Biochemist: The target is a putative repeat protein of the TIGR04042 family, from Prauserella: MPEVYFHVRWPDGVSRRFYSPSTVIEEHLRTGGRYRIGDFLERTRAALVVASERVAAVHGFPCGRAAATVVALDDLATDLPADAAVLVERFDR

The starting nanobody, numbered sequentially, is: QVQLVESGGGLVQAGGSLRLSCAASGSISSNSTRGWYRQAPGKQRELVAAIYFGDVTKYADSVKGRFTLSRDNAKNTVYLQMNSLKPEDTAVYYCNVDIYSGYWGQGTQVTVSS

Co-folded model of the target and the binder:
């Protein structure tokens, strides 16, 4: 499965780069898409669960890096207001 | 939809132990994140421990080695075993499912006296 990174501009204006073990994330997020933080986290968690399951099906063990991405996103989102939004800037390999 | 009930808080001497429980009513995906947060007076709410899909756990640095998060999916419940408690652990502890779901408990007070 090709790995992909997604770049997200956070409400503080800082762009951050996040890991996905598969391209499934591109089915859940659109380049240029602006998402409220709750919707973004739900979409991202759903995609990373699928990606981890695909890794486990191929390699016999789940992808710890997929869960680590959710951890990092939750950490960055913890103190954001519910109406905060993020911008998906691009994907790269 | 989902209601969360914390229990197990109380007053304990430094060095003591408490076990917090968070029972959920309603349907929660096994892939949802279950977490414990705490807030002391005048401080920001902070993560204490969370369990993610694939049983990946995270602990705040200040509680590593002392606190253990576990879950019982059959009872829809997560537990926080708190050992070697310190006065700085004094706070209201809240459980949560997926931080923006809106599902937070009402909180349980933990007070650690010296």
């Amino acid at each position: 499965m090709p790995e992909v990174y997604f770049h997200v501009r956070w409400p503080d204006g800082v762009s951050r780069r996040f890991y996905s073990p598969s391209t499934v994330i591109e089915e859940h997020l659109r380049t240029g898409g602006r998402y409220r933080i709750g919707d973004f986290l739900e979409r991202t968690r759903a995609a990373l669960v699928v990606a981890s399951e695909r890794v486990a099906a191929v390699h016999g063990f789940p992808c710890g890096r997929a869960a680590a991405t959710v951890v990092a996103l939750d950490d960055l989102a913890t103190d954001l207001p519910a109406d905060a939004a993020v911008l998906v800037e691009r994907f790269d390999r | 939809q989902v209601q969360l009930v914390e229990s197990g808080g109380g007053l304990v001497q430094a060095g003591g132990s408490l076990r917090l429980s968070c029972a959920a009513s309603g349907s929660i995906s096994s892939n949802s994140t279950r977490g414990w947060y705490r807030q002391a007076p005048g401080k920001q709410r902070e993560l204490v421990a969370a369990i993610y899909f694939g049983d990946v756990t995270k602990y705040a640095d200040s509680v590593k080695g002392r606190f253990t998060l576990s879950r019982d999916n059959a009872k829809n419940t997560v537990y926080l075993q708190m050992n070697s408690l310190k006065p700085e652990d004094t706070a209201v502890y809240y459980c949560n499912v997926d931080i923006y779901s809106g599902y937070w408990g009402q909180g349980t007070q933990v007070t650690v006296s010296s």

Structural biologist: All structures and outcomes here are computed, not measured, and binding changes reflect how a model rates each variant's interface.

Biochemist: What comes of giving the binder threonine in place of Asn31, asparagine in place of Asp98 and arginine in place of Tyr100?

Structural biologist: Asn31, in CDR1, touches the target's Val49. In CDR3, Asp98 forms a salt bridge with target Arg45, while Tyr100 lies against Ile37, Gly38, Leu41 and Ala82 and hydrogen-bonds to the backbone. The calculation favors this step, making it the parent, the design that further replacements build on. Thr31 keeps Val49, Asn98 hydrogen-bonds to Arg45, and Arg100 bonds to the target backbone at Ala77, Thr78, Leu80 and Pro81. Arginine's reach toward exposed carbonyls may help, but no replacement is isolated.

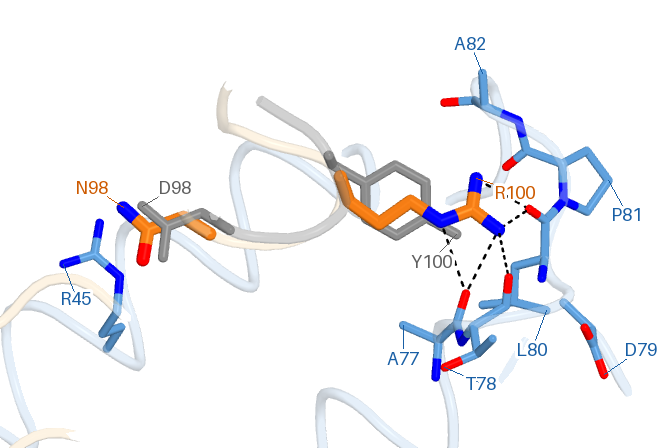
Arginine in place of Tyr100 and asparagine in place of Asp98 near target Arg45 and Ala77 to Ala82, with old side chains gray, new ones orange and target residues blue. In every panel, a dashed line is a polar contact in that particular model; a bond that most other predictions lack is treated as absent in the text.

Biochemist: And lysine in place of Ser32, arginine in place of Asn98 and threonine in place of Ile99?

Structural biologist: Ser32 grazes the target's Arg45, Asn98 bonds to it, and Ile99 rests on Asp74. This variant ranks far worse, with no reliable pose. Added positive charge may repel Arg45.

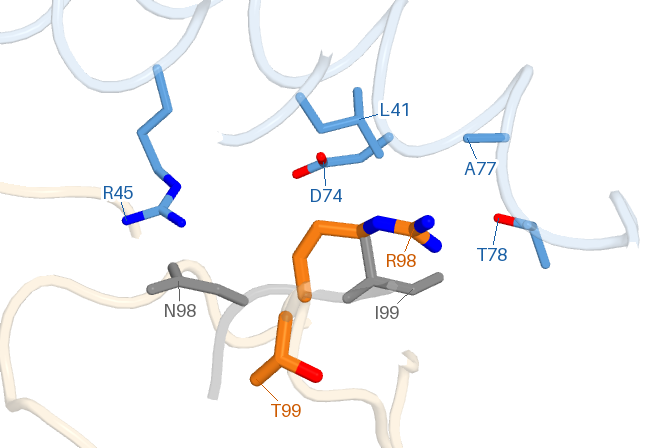
Arginine in place of Asn98 and threonine in place of Ile99, near target Arg45 and Asp74.

Biochemist: What about just threonine in place of Ser32?

Structural biologist: From serine's faint contact with target Arg45, the change is predicted to weaken binding. Threonine makes no consistent contact, and the binder's Ser101 leaves target Gly38. Perhaps the extra methyl disturbs the loop.

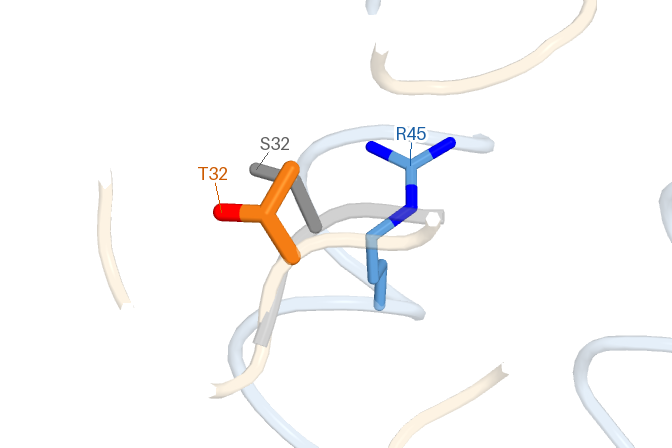
Threonine in place of Ser32, beside target Arg45.

Biochemist: Then serine in place of Thr31?

Structural biologist: Thr31 sits against the target's Val49. Serine gives a better predicted binder and becomes the parent. It touches the same valine, so the contacts don't explain the gain.

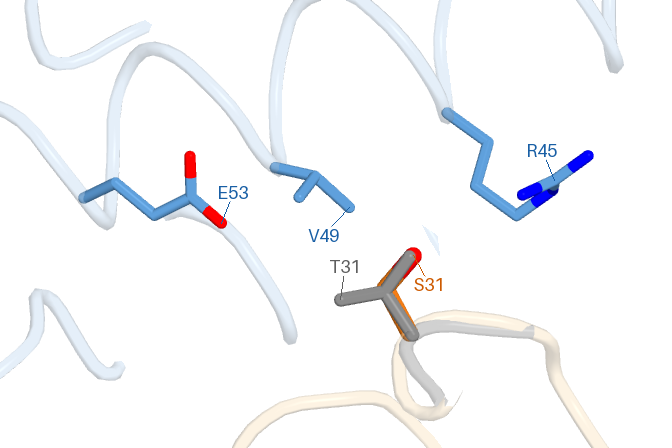
Serine in place of Thr31, near target Arg45, Val49 and Glu53.

Biochemist: How about serine in place of Thr33, phenylalanine in place of Tyr52 and lysine in place of Arg100?

Structural biologist: Thr33 brushes the target's Arg45, Val70 and Asp74. Tyr52, in CDR2, covers Val70 and Val71, and Arg100 binds the backbone around Leu80. The set is strongly disfavored by the calculation. Lysine keeps the backbone bonds, Ser33 only skims Asp74, and Phe52 trades Val70 for Asp74. Losing tyrosine's hydroxyl beside that carboxylate could contribute.

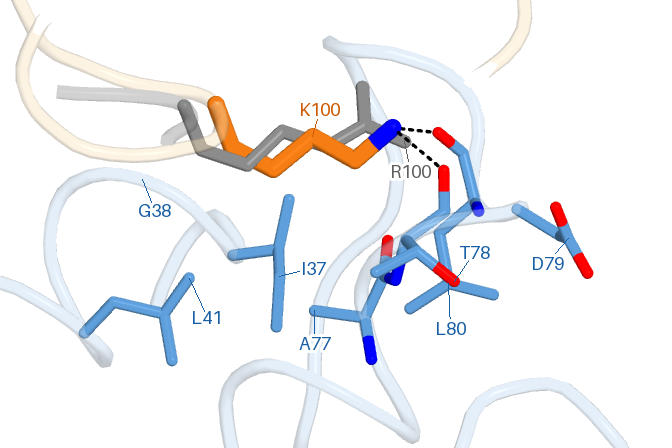
Lysine in place of Arg100, among target Ile37, Leu41 and Ala77 to Leu80.

Biochemist: Suppose we take tryptophan in place of both Tyr52 and Val56, with histidine in place of Ile99.

Structural biologist: On the target, Tyr52 meets Val70 and Val71, Val56 meets Ala67, and Ile99 now meets Leu41, Asp74 and Ala77. By the model, the variant is much less likely to bind, and its placement is uncertain. The large rings may crowd the target helix.

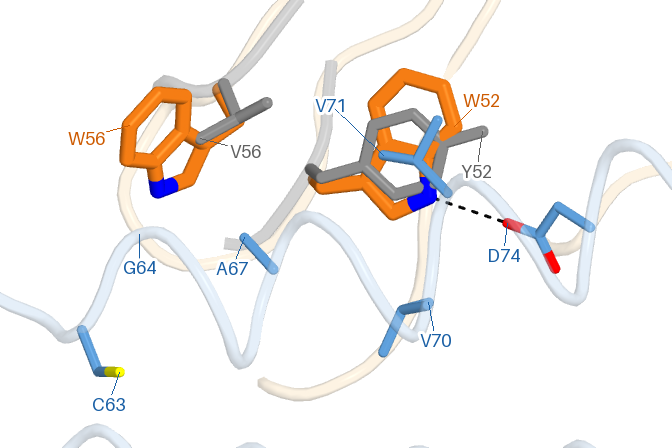
Tryptophan in place of Tyr52 and Val56, near target Ala67, Val70 and Val71.

Biochemist: What of leucine in place of Val56, asparagine in place of Ile99 and tyrosine in place of Ser101?

Structural biologist: Val56 touches target Ala67, Ile99 the patch around Ala77, and Ser101 touches Gly38. The ranking is about level, so the parent stays. Leu56 keeps Ala67 and Asn99 makes little contact. Tyr101 takes over Ile37, Leu41 and the Leu80 backbone bond from the binder's Arg100, so gains and losses may cancel.

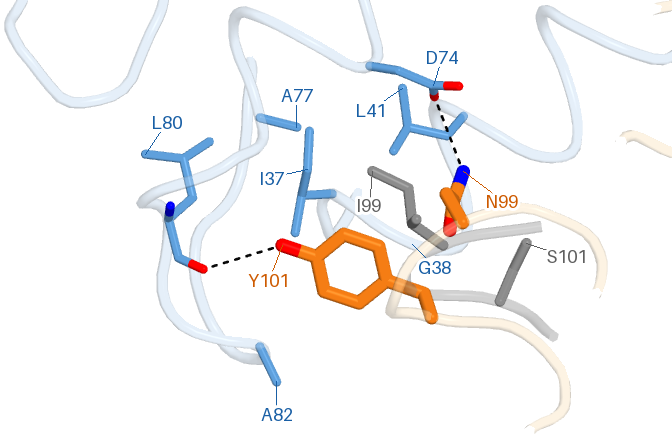
Tyrosine in place of Ser101 and asparagine in place of Ile99, near target Ile37, Leu41, Asp74 and Leu80.

Biochemist: And valine in place of Ile99 alone?

Structural biologist: Isoleucine spans the target's Leu41, Asp74 and Ala77. Valine ranks worse. It hardly reaches Asp74, and the binder's Arg100 loses Ile37. The shorter side chain probably gives up packing with nothing to compensate.

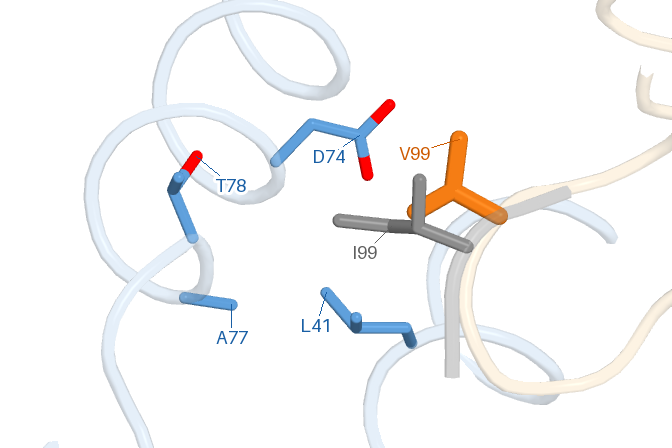
Valine in place of Ile99, near target Leu41, Asp74 and Ala77.

Biochemist: Where do aspartate in place of Ser31, threonine in place of Phe53 and tyrosine in place of Ile99 lead?

Structural biologist: Ser31 touches target Val49 and Ile99 lies by Asp74, while Phe53, in CDR2, nestles among Leu48, Val49, Ser52, Ala66, Ala67 and Val70. The result is a far poorer predicted binder, without a trustworthy pose. Threonine likely cannot fill that largely hydrophobic site, though the other replacements may matter too.

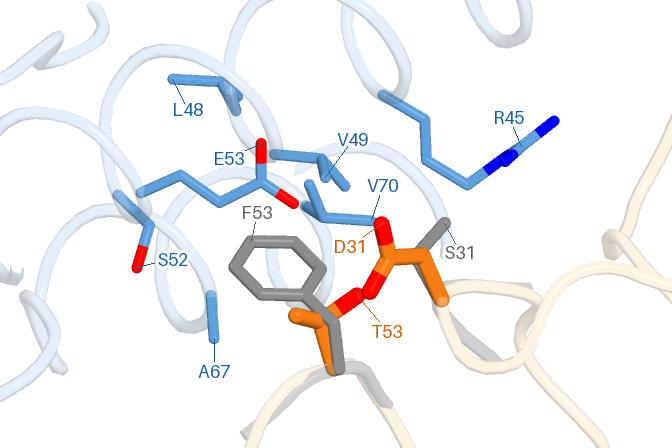
Threonine in place of Phe53 and aspartate in place of Ser31, laid onto the parent's pose near target Leu48, Val49 and Val70.

Biochemist: What about tyrosine in place of Ser31, glycine in place of Tyr52 and histidine in place of Ile99?

Structural biologist: The old residues contact the target at Val49, at Val70 and Val71, and around Asp74, respectively. The calculation heavily disfavors this step and settles on no pose. Removing the ring that covers Val70 and Val71 is one plausible cause.

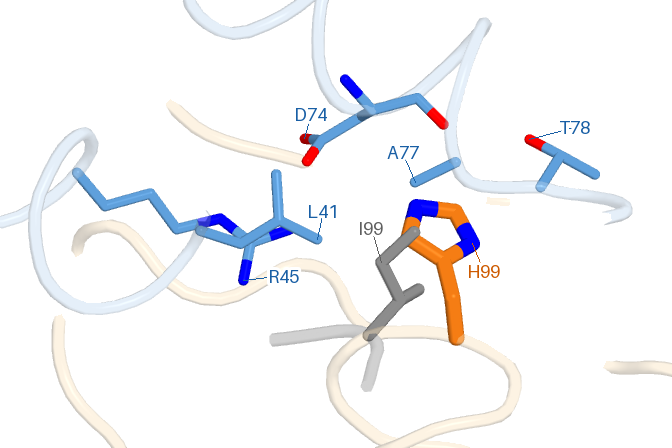
Histidine in place of Ile99, near target Leu41, Asp74 and Ala77.

Biochemist: And arginine in place of Ser32, asparagine in place of Phe53 and leucine in place of Ile99?

Structural biologist: Ser32 borders target Arg45, Phe53 fills the site between Val49 and Val70, and Ile99 meets Leu41, Asp74 and Ala77. Predicted binding weakens sharply, and no dependable pose emerges. A polar amide in the hydrophobic site, or arginine beside arginine, could be responsible.

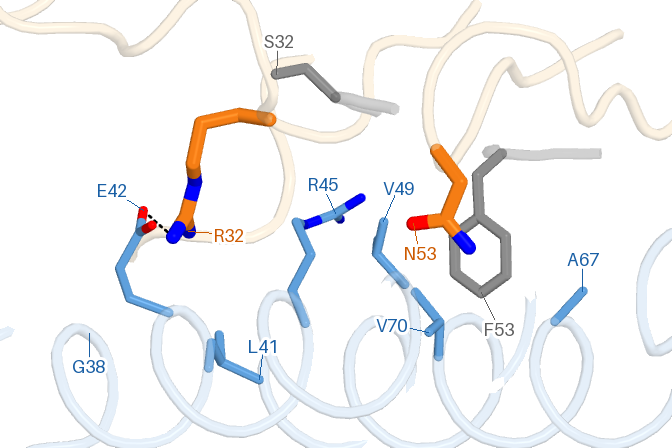
Asparagine in place of Phe53 and arginine in place of Ser32, near target Arg45, Val49 and Val70.

Biochemist: How does aspartate in place of Thr33 fare?

Structural biologist: Threonine lightly touches the target's Arg45, Val70 and Asp74. Aspartate ranks far worse. It forms a salt bridge with Arg45, but the binder's Ser31 loses Val49, and Arg100 loses Ile37 and Leu41 while gaining Thr78. The new pairing may pull the interface askew, and nearby Asp74 may repel the charge.

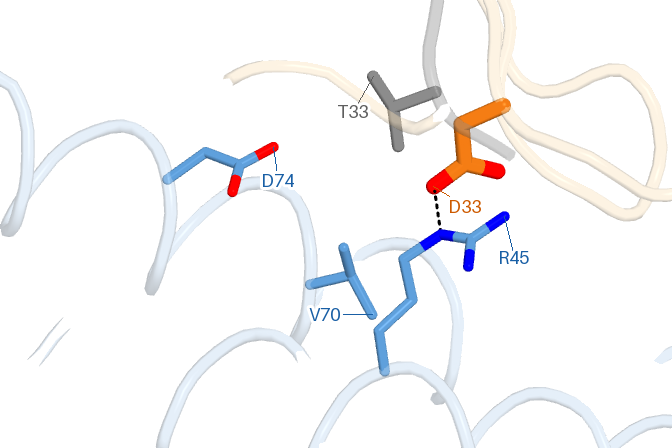
Aspartate in place of Thr33, near target Arg45, Val70 and Asp74.

Biochemist: Then glutamine in place of Val56, glycine in place of Asn98 and arginine in place of Ser101?

Structural biologist: These positions touch the target's Ala67, Arg45 and Gly38, in that order. The model finds binding much less likely and cannot place the nanobody with confidence. Glycine may cost the Arg45 contact and loosen CDR3, but the effects can't be separated.

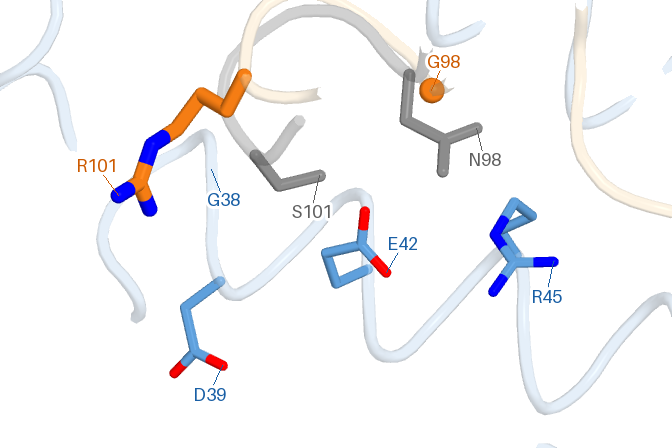
Arginine in place of Ser101 and glycine in place of Asn98, near target Gly38, Glu42 and Arg45.

Biochemist: What does arginine in place of Ile99 do?

Structural biologist: Isoleucine rests on the target's Leu41, Asp74 and Ala77. The replacement is predicted to strengthen binding and is carried forward as the parent. Arg99 lies along Asp74 and forms a salt bridge with Asp75, against which the binder's Lys58 now also packs. Matching this acidic patch apparently outweighs the lost packing, including that on target Ile37 and Gly38.

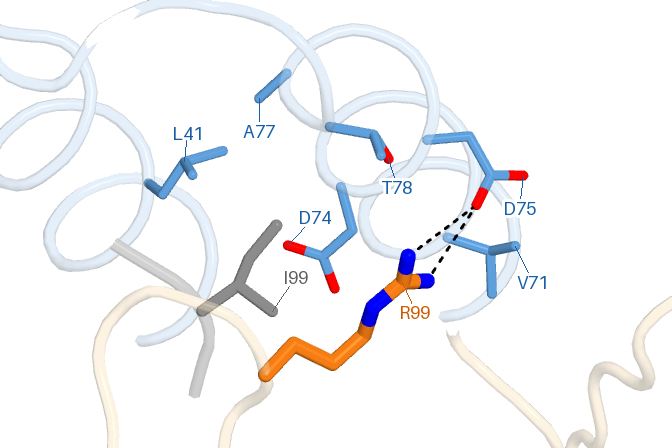
Arginine in place of Ile99, near target Asp74 and Asp75.

Biochemist: And histidine in place of Arg100?

Structural biologist: Arg100 touches target Leu41 and Ala77 and bonds to the backbone of Ala77 and Leu80. Predicted binding is essentially unchanged, so arginine stays. Histidine packs against Leu41, Asp74, Ala77 and Thr78 and bonds to Asp74's backbone, seemingly an even exchange.

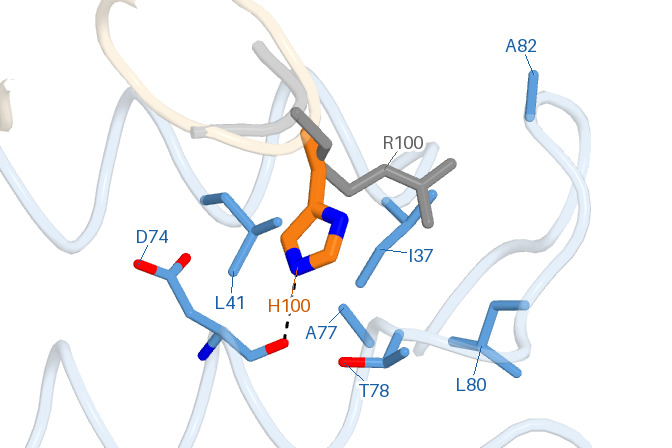
Histidine in place of Arg100, near target Leu41, Asp74, Ala77 and Leu80.

Biochemist: What about glycine in place of Ser31, aspartate in place of Tyr52 and tyrosine in place of Phe53?

Structural biologist: Ser31 meets target Val49, Tyr52 covers Val70 and Val71 and hydrogen-bonds to Asp74, and Phe53 occupies its hydrophobic site. This step is strongly disfavored, with no convincing pose. Asp52 might repel Asp74, and Tyr53 might bury an unpaired hydroxyl.

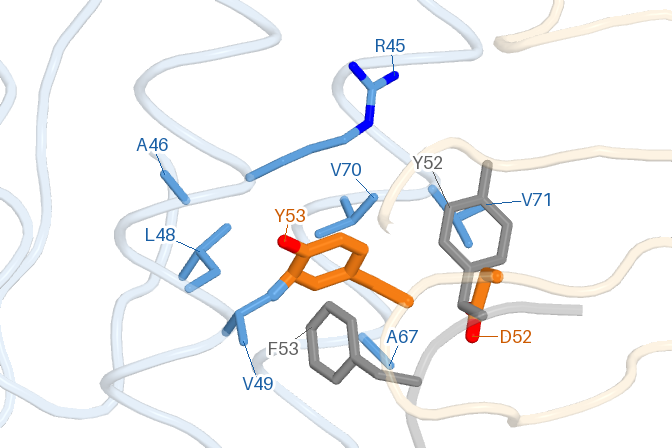
Tyrosine in place of Phe53 and aspartate in place of Tyr52, near target Val49, Val70 and Val71.

Biochemist: How about alanine in place of Ser101?

Structural biologist: Serine now only skims the target's Gly38 and Glu42. Alanine ranks about the same and isn't adopted. It still brushes Gly38, suggesting the hydroxyl adds little.

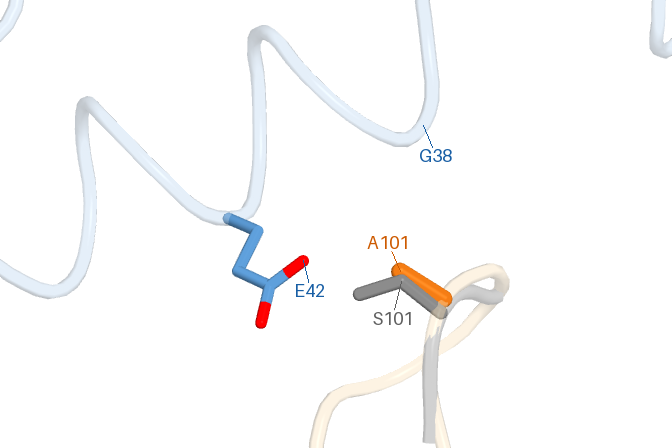
Alanine in place of Ser101, near target Gly38 and Glu42.

Biochemist: And tryptophan in place of Tyr52 on its own?

Structural biologist: Tyrosine contacts target Val70, Val71 and Asp74. Tryptophan makes a much poorer predicted binder. It keeps those contacts, hydrogen bond included, but the binder's Lys58 loses packing on Asp75, and Arg100 loses Leu41 while gaining a backbone bond to Thr78. Its bulk may shift the binder, though the contacts hardly explain so large a drop.

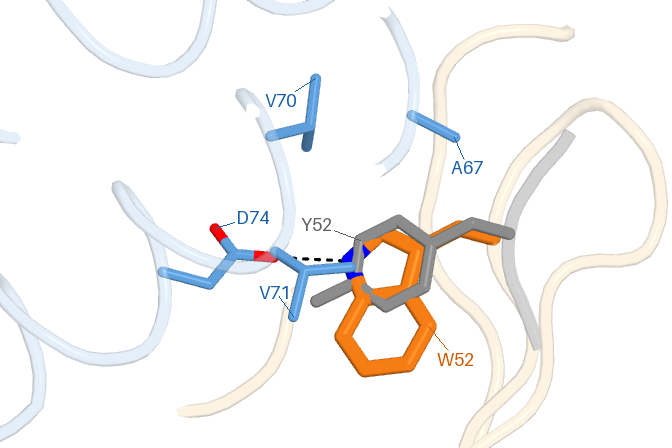
Tryptophan in place of Tyr52, near target Val70, Val71 and Asp74.

Biochemist: Which design comes out best overall?

Structural biologist: The one carrying Ser31, Asn98, Arg99 and Arg100, which ranks far better than the start and has a confidently predicted interface: QVQLVESGGGLVQAGGSLRLSCAASGSISSSSTRGWYRQAPGKQRELVAAIYFGDVTKYADSVKGRFTLSRDNAKNTVYLQMNSLKPEDTAVYYCNVNRRSGYWGQGTQVTVSS

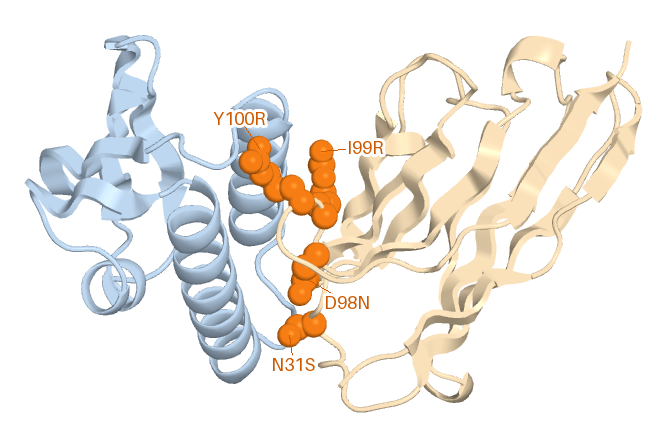
The final complex, with the target pale blue, the binder pale orange and side chains that differ from the start as orange spheres.

Biochemist: So what does this target want from a binder?

Structural biologist: The predictions favor a hydrophobic core in CDR2: Phe53 between the target's Val49 and Val70, Val56 on Ala67, and Tyr52 over Val70 and Val71 with its hydroxyl at Asp74. Phe53 is never changed alone, so its importance is inferred. They also favor positive charge, from Lys58 and Arg99, at target Asp75. Binder position 100 suits arginine or histidine, which pack on Leu41 and bond to backbone. Small Ser31 suits target Val49, and Asn98 sits against target Arg45, while binder position 101 accepts alanine.

On the binder, the predictions argue against enlarging Ser32, aspartate at 33, tryptophan at 52 and valine at 99. Even a new salt bridge can be disfavored when packing elsewhere is lost.